Side-chain changes in a minibinder against a baculovirus protein

The target was the uncharacterized 9.5 kDa protein from the HE65-PK2 intergenic region of Autographa californica nuclear polyhedrosis virus. Its binding site was a mostly helical surface with adjoining loops, faced by two helices and the N-terminal loop of a 74-residue minibinder. All structures and binding outcomes here were computed from models of the complex rather than measured.

Target sequence: MSILKVVEACNLAHTFLKLGYLFRAKTCLDIALDNLELLRRKTNIKEVAVMLNKKTTECLQLKRKIDKKIAQRVLIKIYTIK

Starting binder: EDEIEDEEGERKLRLLIRLFRRNMRKARRIARKIIRAIVRSGAMDKKSAKMIVEVQAMLVMIATSNAIADKVAQ

Co-folded model of the target and the binder:
């Protein structure tokens, strides 16, 4: 069920990010985005589409933040190989 | 791929999953009551009321569970 999958994925993404598990957080956001898309396909109600689009934007912004943190972590690991 | 680095992180995660599930069950009960009230009032059909209320409940569940996670992670 797409609604509960979005809730669970967003909750886990937030938790993993707070605990420092960047890849797991990113994976959860991808799951949330997939299920948000499925929900958008199921409705033609304007108020619902607005809520879904706003949450989609929030998830994309968080995903970009996580990608920046992952890139920084990768650069640190490359620099420590000697 | 991430590794869970310690038992404290795993304990917090298990606690949060349990709290998230309790929060979701509570929110779903409230959403069903609201849907029933809207339909009984004649304001809209059940399908429309269900979609609006359940998506709004989704946003509330996410926000309240994230607040719980913020407290536990501190």
């Amino acid at each position: 069920m797409s609604i509960l999958k979005v809730v669970e994925a967003c909750n886990l993404a937030h938790t993993f990010l707070k605990l420092g598990y960047l890849f797991r957080a990113k994976t959860c956001l991808d799951i949330a985005l997939d299920n948000l898309e499925l929900l958008r396909r199921k409705t033609n109600i304007k108020e619902v589409a607005v809520m879904l689009n706003k949450k989609t934007t929030e998830c994309l912004q968080l995903k970009r933040k996580i990608d920046k943190k992952i890139a920084q972590r990768v650069l640190i690991k490359i620099y420590t190989i000697k | 791929e991430d590794e869970i680095e310690d038992e404290e992180g795993e304990r917090k995660l298990r606690l949060l999953i349990r709290l998230f599930r309790r929060n979701m069950r509570k929110a779903r009960r409230i959403a069903r009551k609201i849907i029933r009230a809207i339909v009984r009032s004649g304001a809209m059909d059940k399908k429309s009321a269900k979609m609006i209320v359940e998506v709004q409940a989704m946003l509330v569940m996410i926000a309240t569970s994230n607040a719980i996670a913020d407290k536990v992670a501190q």

Trial 1 combined the binder mutations E5W and M58Y. E5, in the loop, grazed target Y21, while M58, in helix 2, lay against target I3, V6 and V7. Predicted affinity fell sharply. W5 met target Y21 and R24, and Y58 exchanged target V6 for L4, while helix 1 lost contacts nearby. A rigid ring may have fitted this hydrophobic patch less well than flexible methionine, though neither mutation was tested alone.

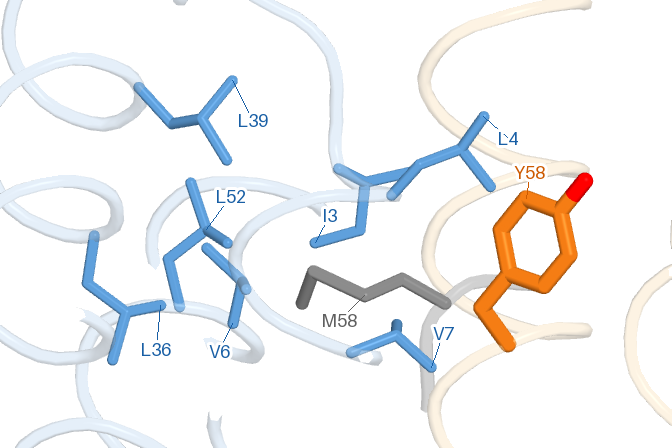
M58Y near target I3, V6 and V7, with the old side chain gray, the new one orange and target residues blue. Throughout, dashed lines are the polar contacts of just the one model drawn; only those that persist from model to model count as bonds in the text.

Trial 2 returned to the start and made E1P, at a terminal residue with no lasting target contact. Predicted affinity was essentially unchanged. Proline also stayed free of the target, probably leaving little to gain or lose.

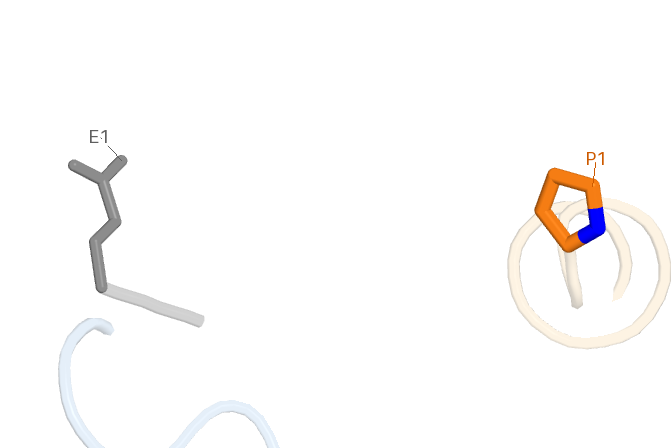
E1P, with the old binder laid onto the new pose and no target residue close enough to draw.

Trial 3 made I17R in helix 1, where isoleucine brushed target L12. The mutation was predicted to impair binding and was dropped. Arginine rested on L12, and the hydrogen bond from binder S65 to target N11 disappeared, but the contacts offered no clear explanation.

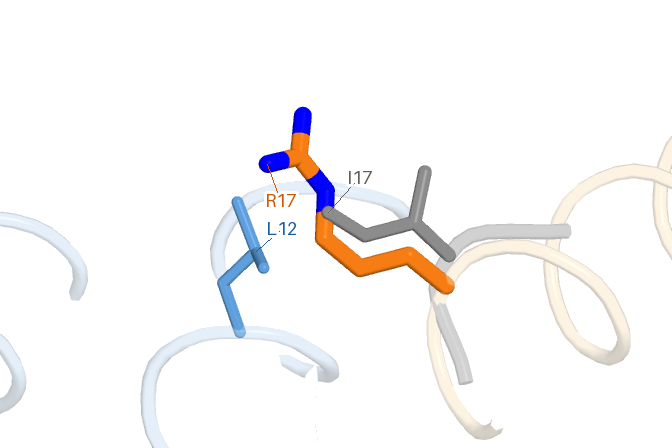
I17R beside target L12.

Trial 4 introduced F20H, replacing a helix 1 ring that leaned on target N11. Predicted affinity held about level, and the start remained the best design so far. Histidine kept that contact and hydrogen-bonded to target T15, perhaps offsetting the loss, again, of binder S65's hydrogen bond.

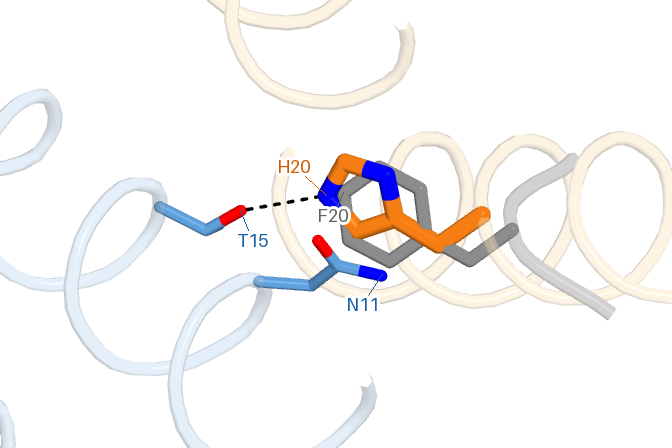
F20H with target N11 and T15.

Trial 5 made S65N in helix 2, where serine touched and hydrogen-bonded to target N11. The mutation was predicted to improve binding, giving a new best design so far. Asparagine made the same kinds of contact, so its longer reach and an amide able to both donate and accept hydrogen bonds may have suited N11 better.

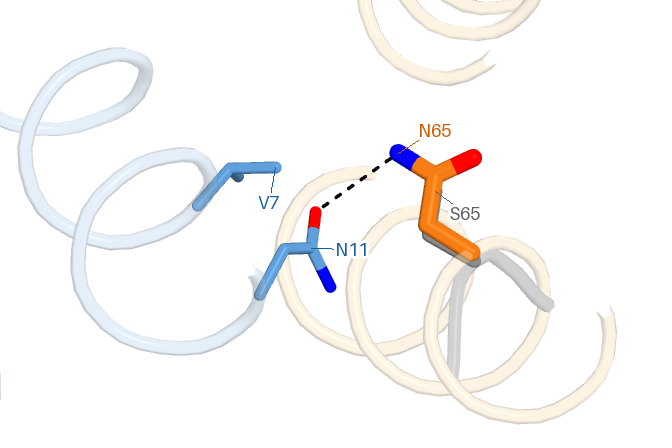
S65N near target V7 and N11.

Trial 6 applied E3M, M58W, N65S and D70K to that design. E3 had engaged the target loop from Y21 to F23, M58 the hydrophobic patch, N65 target N11, and D70 target H14 and K18. Predicted affinity was far lower, and the binder could not be placed reliably. Crowding at position 58 and a positive charge replacing the salt bridge to K18 were plausible but unseparated causes.

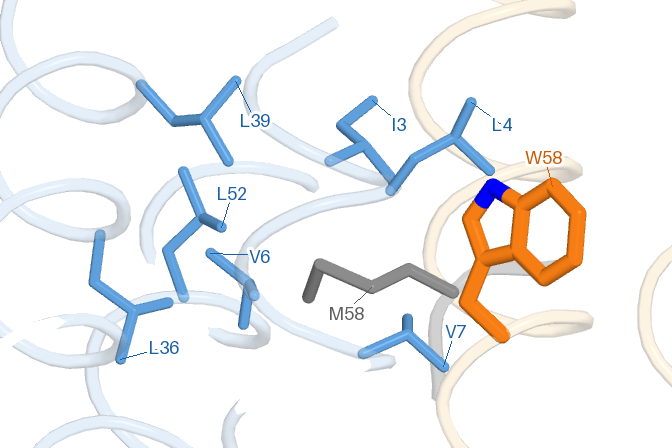
M58W among target residues including I3, V6 and V7.

Trial 7 paired I17R with F20Q, at residues touching target L12 and N11, respectively. Predicted affinity scarcely moved, and the pair was not kept. Q20 only skimmed N11, while R17 retained L12 and formed a salt bridge with target E8. That bridge, absent in trial 3, may explain why arginine was tolerated here.

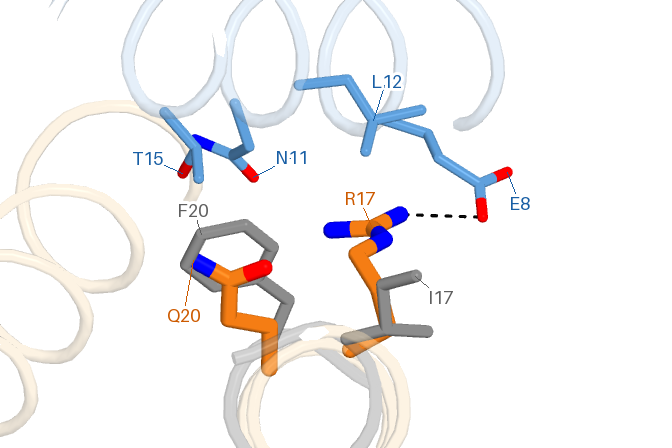
I17R and F20Q with target E8, N11, L12 and T15.

Trial 8 tested F20V, again removing the ring beside target N11. It was predicted to diminish binding greatly. Valine touched target E8 and N11, so the contacts alone did not account for this. Unlike phenylalanine, histidine and glutamine, valine branches next to the backbone, which may have suited this helical position poorly.

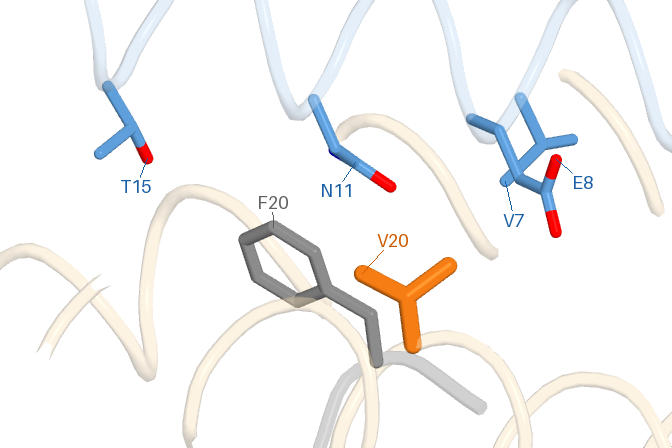
F20V near target V7, E8, N11 and T15.

Trial 9 combined E1P and I52V. E1 lightly touched target F23 and K77, and I52, in helix 2, sat against target I45 and V48. The pair was expected neither to help nor to hurt, and was set aside. Proline made no lasting contact, while valine kept both hydrophobic partners, suggesting that isoleucine's extra carbon was dispensable.

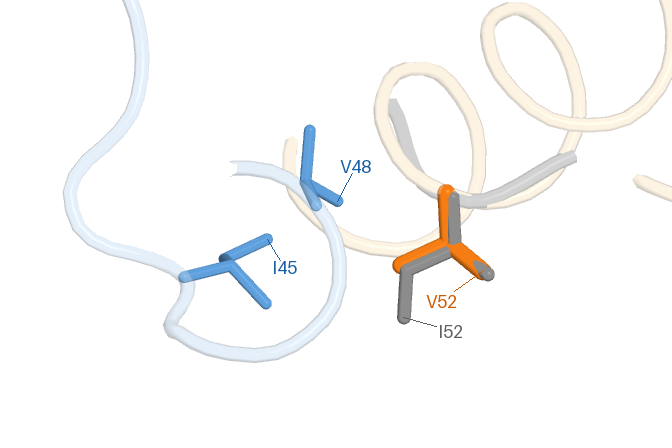
I52V against target I45 and V48.

Trial 10 brought together F20Q, S48R, I52V and A73L. F20 touched target N11, and along helix 2, S48 grazed target I45, I52 met I45 and V48, and A73 met target K18. Predicted affinity rose, and all four joined S65N in the best design so far. R48 lay along I45 and formed a salt bridge with target E47, and L73 extended to target L19, whereas Q20 and V52 made less contact than their predecessors. The added charge pairing and hydrophobic reach at opposite ends of helix 2 were likely contributors, though neither was isolated.

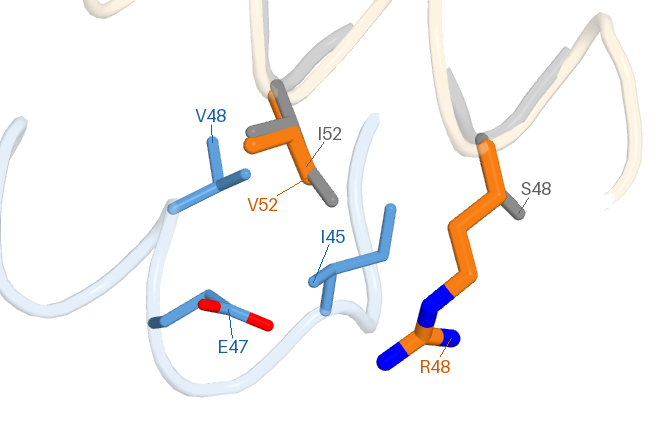
I52V and S48R with target I45, E47 and V48.

Trial 11 made L59E and N65H in helix 2. L59 rested on target M51 and K55, and N65 hydrogen-bonded to target N11. Together they were expected to hurt binding. E59 formed a salt bridge with K55 but lost the hydrophobic packing and approached the like charge of target E58, while H65 touched N11 without a hydrogen bond. The new bridge apparently could not cover these costs.

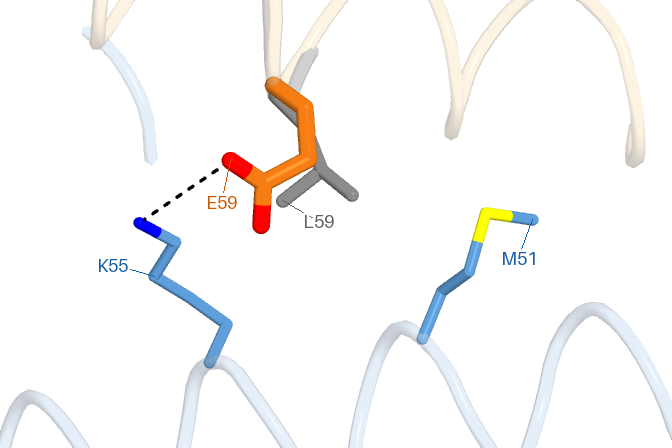
L59E beside target M51 and K55.

Trial 12 combined D2E, Q20M, I62D and N66K. D2 contacted target Y21 and R24, Q20 brushed target N11, I62 lay against target V7, C10 and K55, and N66 engaged target N11 and H14. Predicted affinity was lower. E2 and M20 gained contacts, but D62 gave up packing on C10 and K55 for polar interactions, and K66 sat near the positive K55. Burying a carboxylate and bringing like charges together may have outweighed the gains.

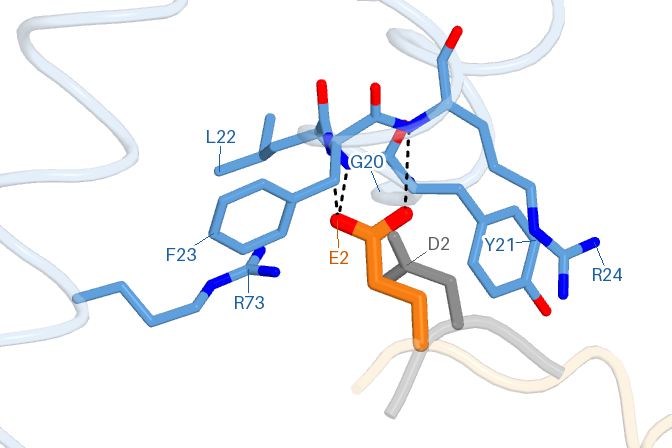
D2E with target G20 through R24 and R73.

Trial 13 introduced D2K, M24W, R28M and N66Q. D2 met target Y21 and R24, and N66 target N11 and H14; in helix 1, M24 touched target L4, V7 and E8, and R28 touched L4. Predicted affinity stayed about the same, and none was retained. K2 kept a backbone hydrogen bond to R24, W24 covered target I3, L4 and V7, and Q66 stayed on H14. M28 lost contact and hydrogen bonds to N11 disappeared, so gains and losses may have balanced.

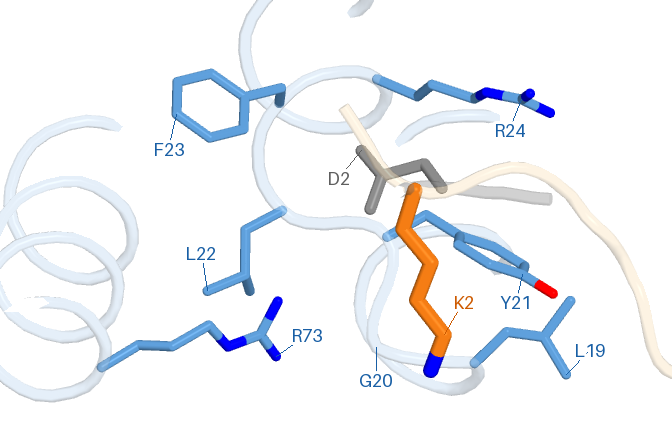
D2K near target L19 through R24 and R73.

Trial 14 tried E1P on the trial 10 design, where E1 had no stable partner. No appreciable change in binding was predicted, and E1 stayed. Proline merely grazed target F23, consistent with a terminus that contributed little.

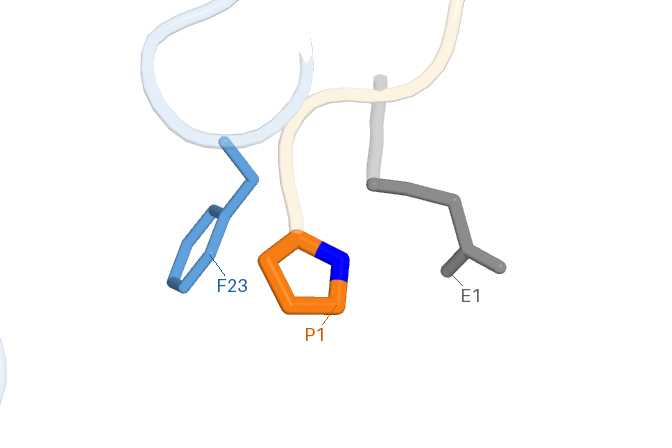
E1P beside target F23.

Trial 15 made G9D and L13V in helix 1. G9 had no persistent contact, and L13 lightly touched target T15. The pair was predicted to boost binding slightly and entered the best design so far. D9 lay against target L19 and Y21 and hydrogen-bonded to Y21, while V13 made only glancing contacts. Supplying a side chain where glycine had none was a likely reason, although the mutations were not separated.

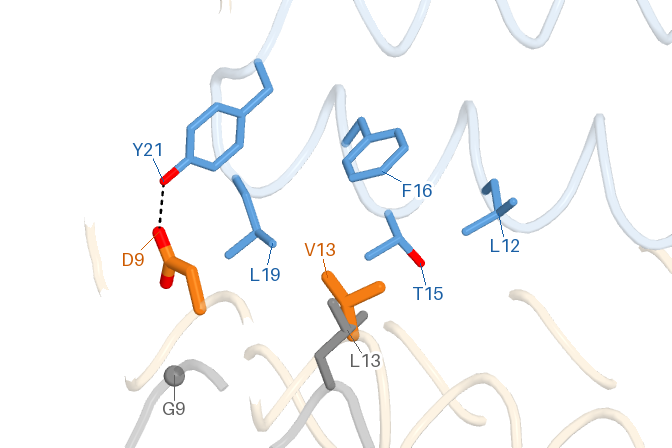
G9D and L13V with target L12, T15, F16, L19 and Y21.

Trial 16 combined D2W, E3Y, V52Y and N66Q. D2 hydrogen-bonded to the target backbone from L22 to R24, E3 skimmed target Y21 and R24, V52 touched target V48, and N66 engaged target N11 and H14. Predicted affinity was little changed, and the set was not kept. W2 moved to target F16, Y3 made a backbone hydrogen bond to R24, Y52 spread over target E47, V48 and M51, and Q66 kept only H14. New packing may have compensated for lost hydrogen bonds.

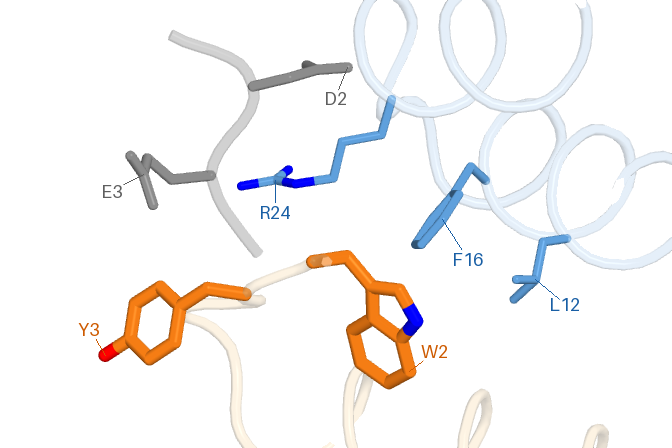
D2W and E3Y near target L12, F16 and R24, with the old binder laid onto the new pose.

Trial 17 made L16S, V52R, I62T and D70Y. L16, in helix 1, touched target T15, V52 target V48, and I62 target V7, C10 and K55, while D70 hydrogen-bonded to target H14 and paired with K18. Predicted affinity fell steeply. S16 hydrogen-bonded to T15 and R52 paired with target E47, but T62 kept only V7, and Y70 lost the salt bridge as it reached toward target E58, C59 and L62. The losses at binder positions 62 and 70 were plausible causes, echoing trials 12 and 6.

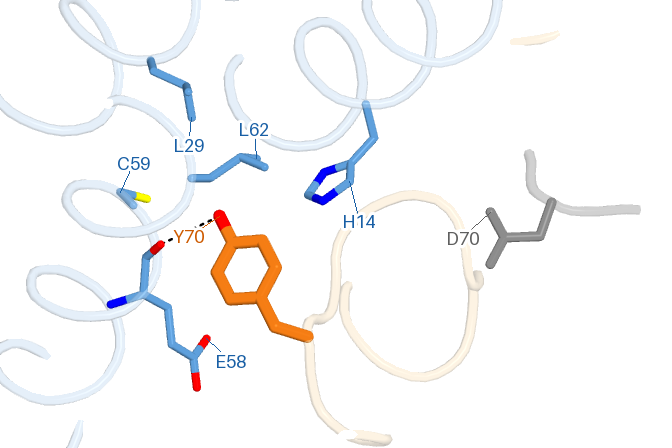
D70Y near target H14, E58, C59 and L62, with the old binder laid onto the new pose.

The best design overall came from trial 15. It carried G9D, L13V, F20Q, S48R, I52V, S65N and A73L, its interface was modelled with confidence, and its predicted affinity was far higher than that of the start.

Final binder: EDEIEDEEDERKVRLLIRLQRRNMRKARRIARKIIRAIVRSGAMDKKRAKMVVEVQAMLVMIATNNAIADKVLQ

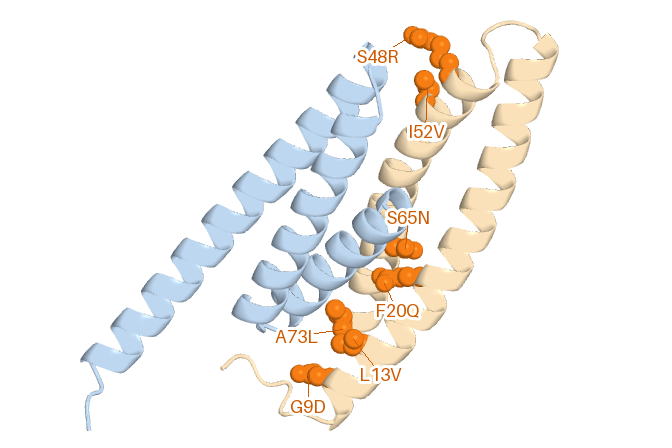
The final complex, with the target pale blue, the binder pale orange and side chains that differ from the start as orange spheres.

Against this target, the predictions favored an aliphatic core on binder helix 2, with M58 and I62 around target V7, and M51, V55 and L59 along the target surface from I45 to K55. Beside that core they favored asparagine at binder position 65 facing target N11, the only gain traced to a single mutation, and aspartate at 70 facing target H14 and K18. Combined mutations also supported arginine at 48 near target E47, leucine at 73 near target L19, and aspartate at 9 near target Y21. The binder's first few residues tolerated varied side chains.

The predictions disfavored valine at binder position 20 and, when introduced alone, arginine at 17. With less certainty, because the mutations came in groups, they argued against aromatic rings at 58, acidic or small polar residues in place of L59 or I62, and lysine at 66 or 70, close to the target's own lysines.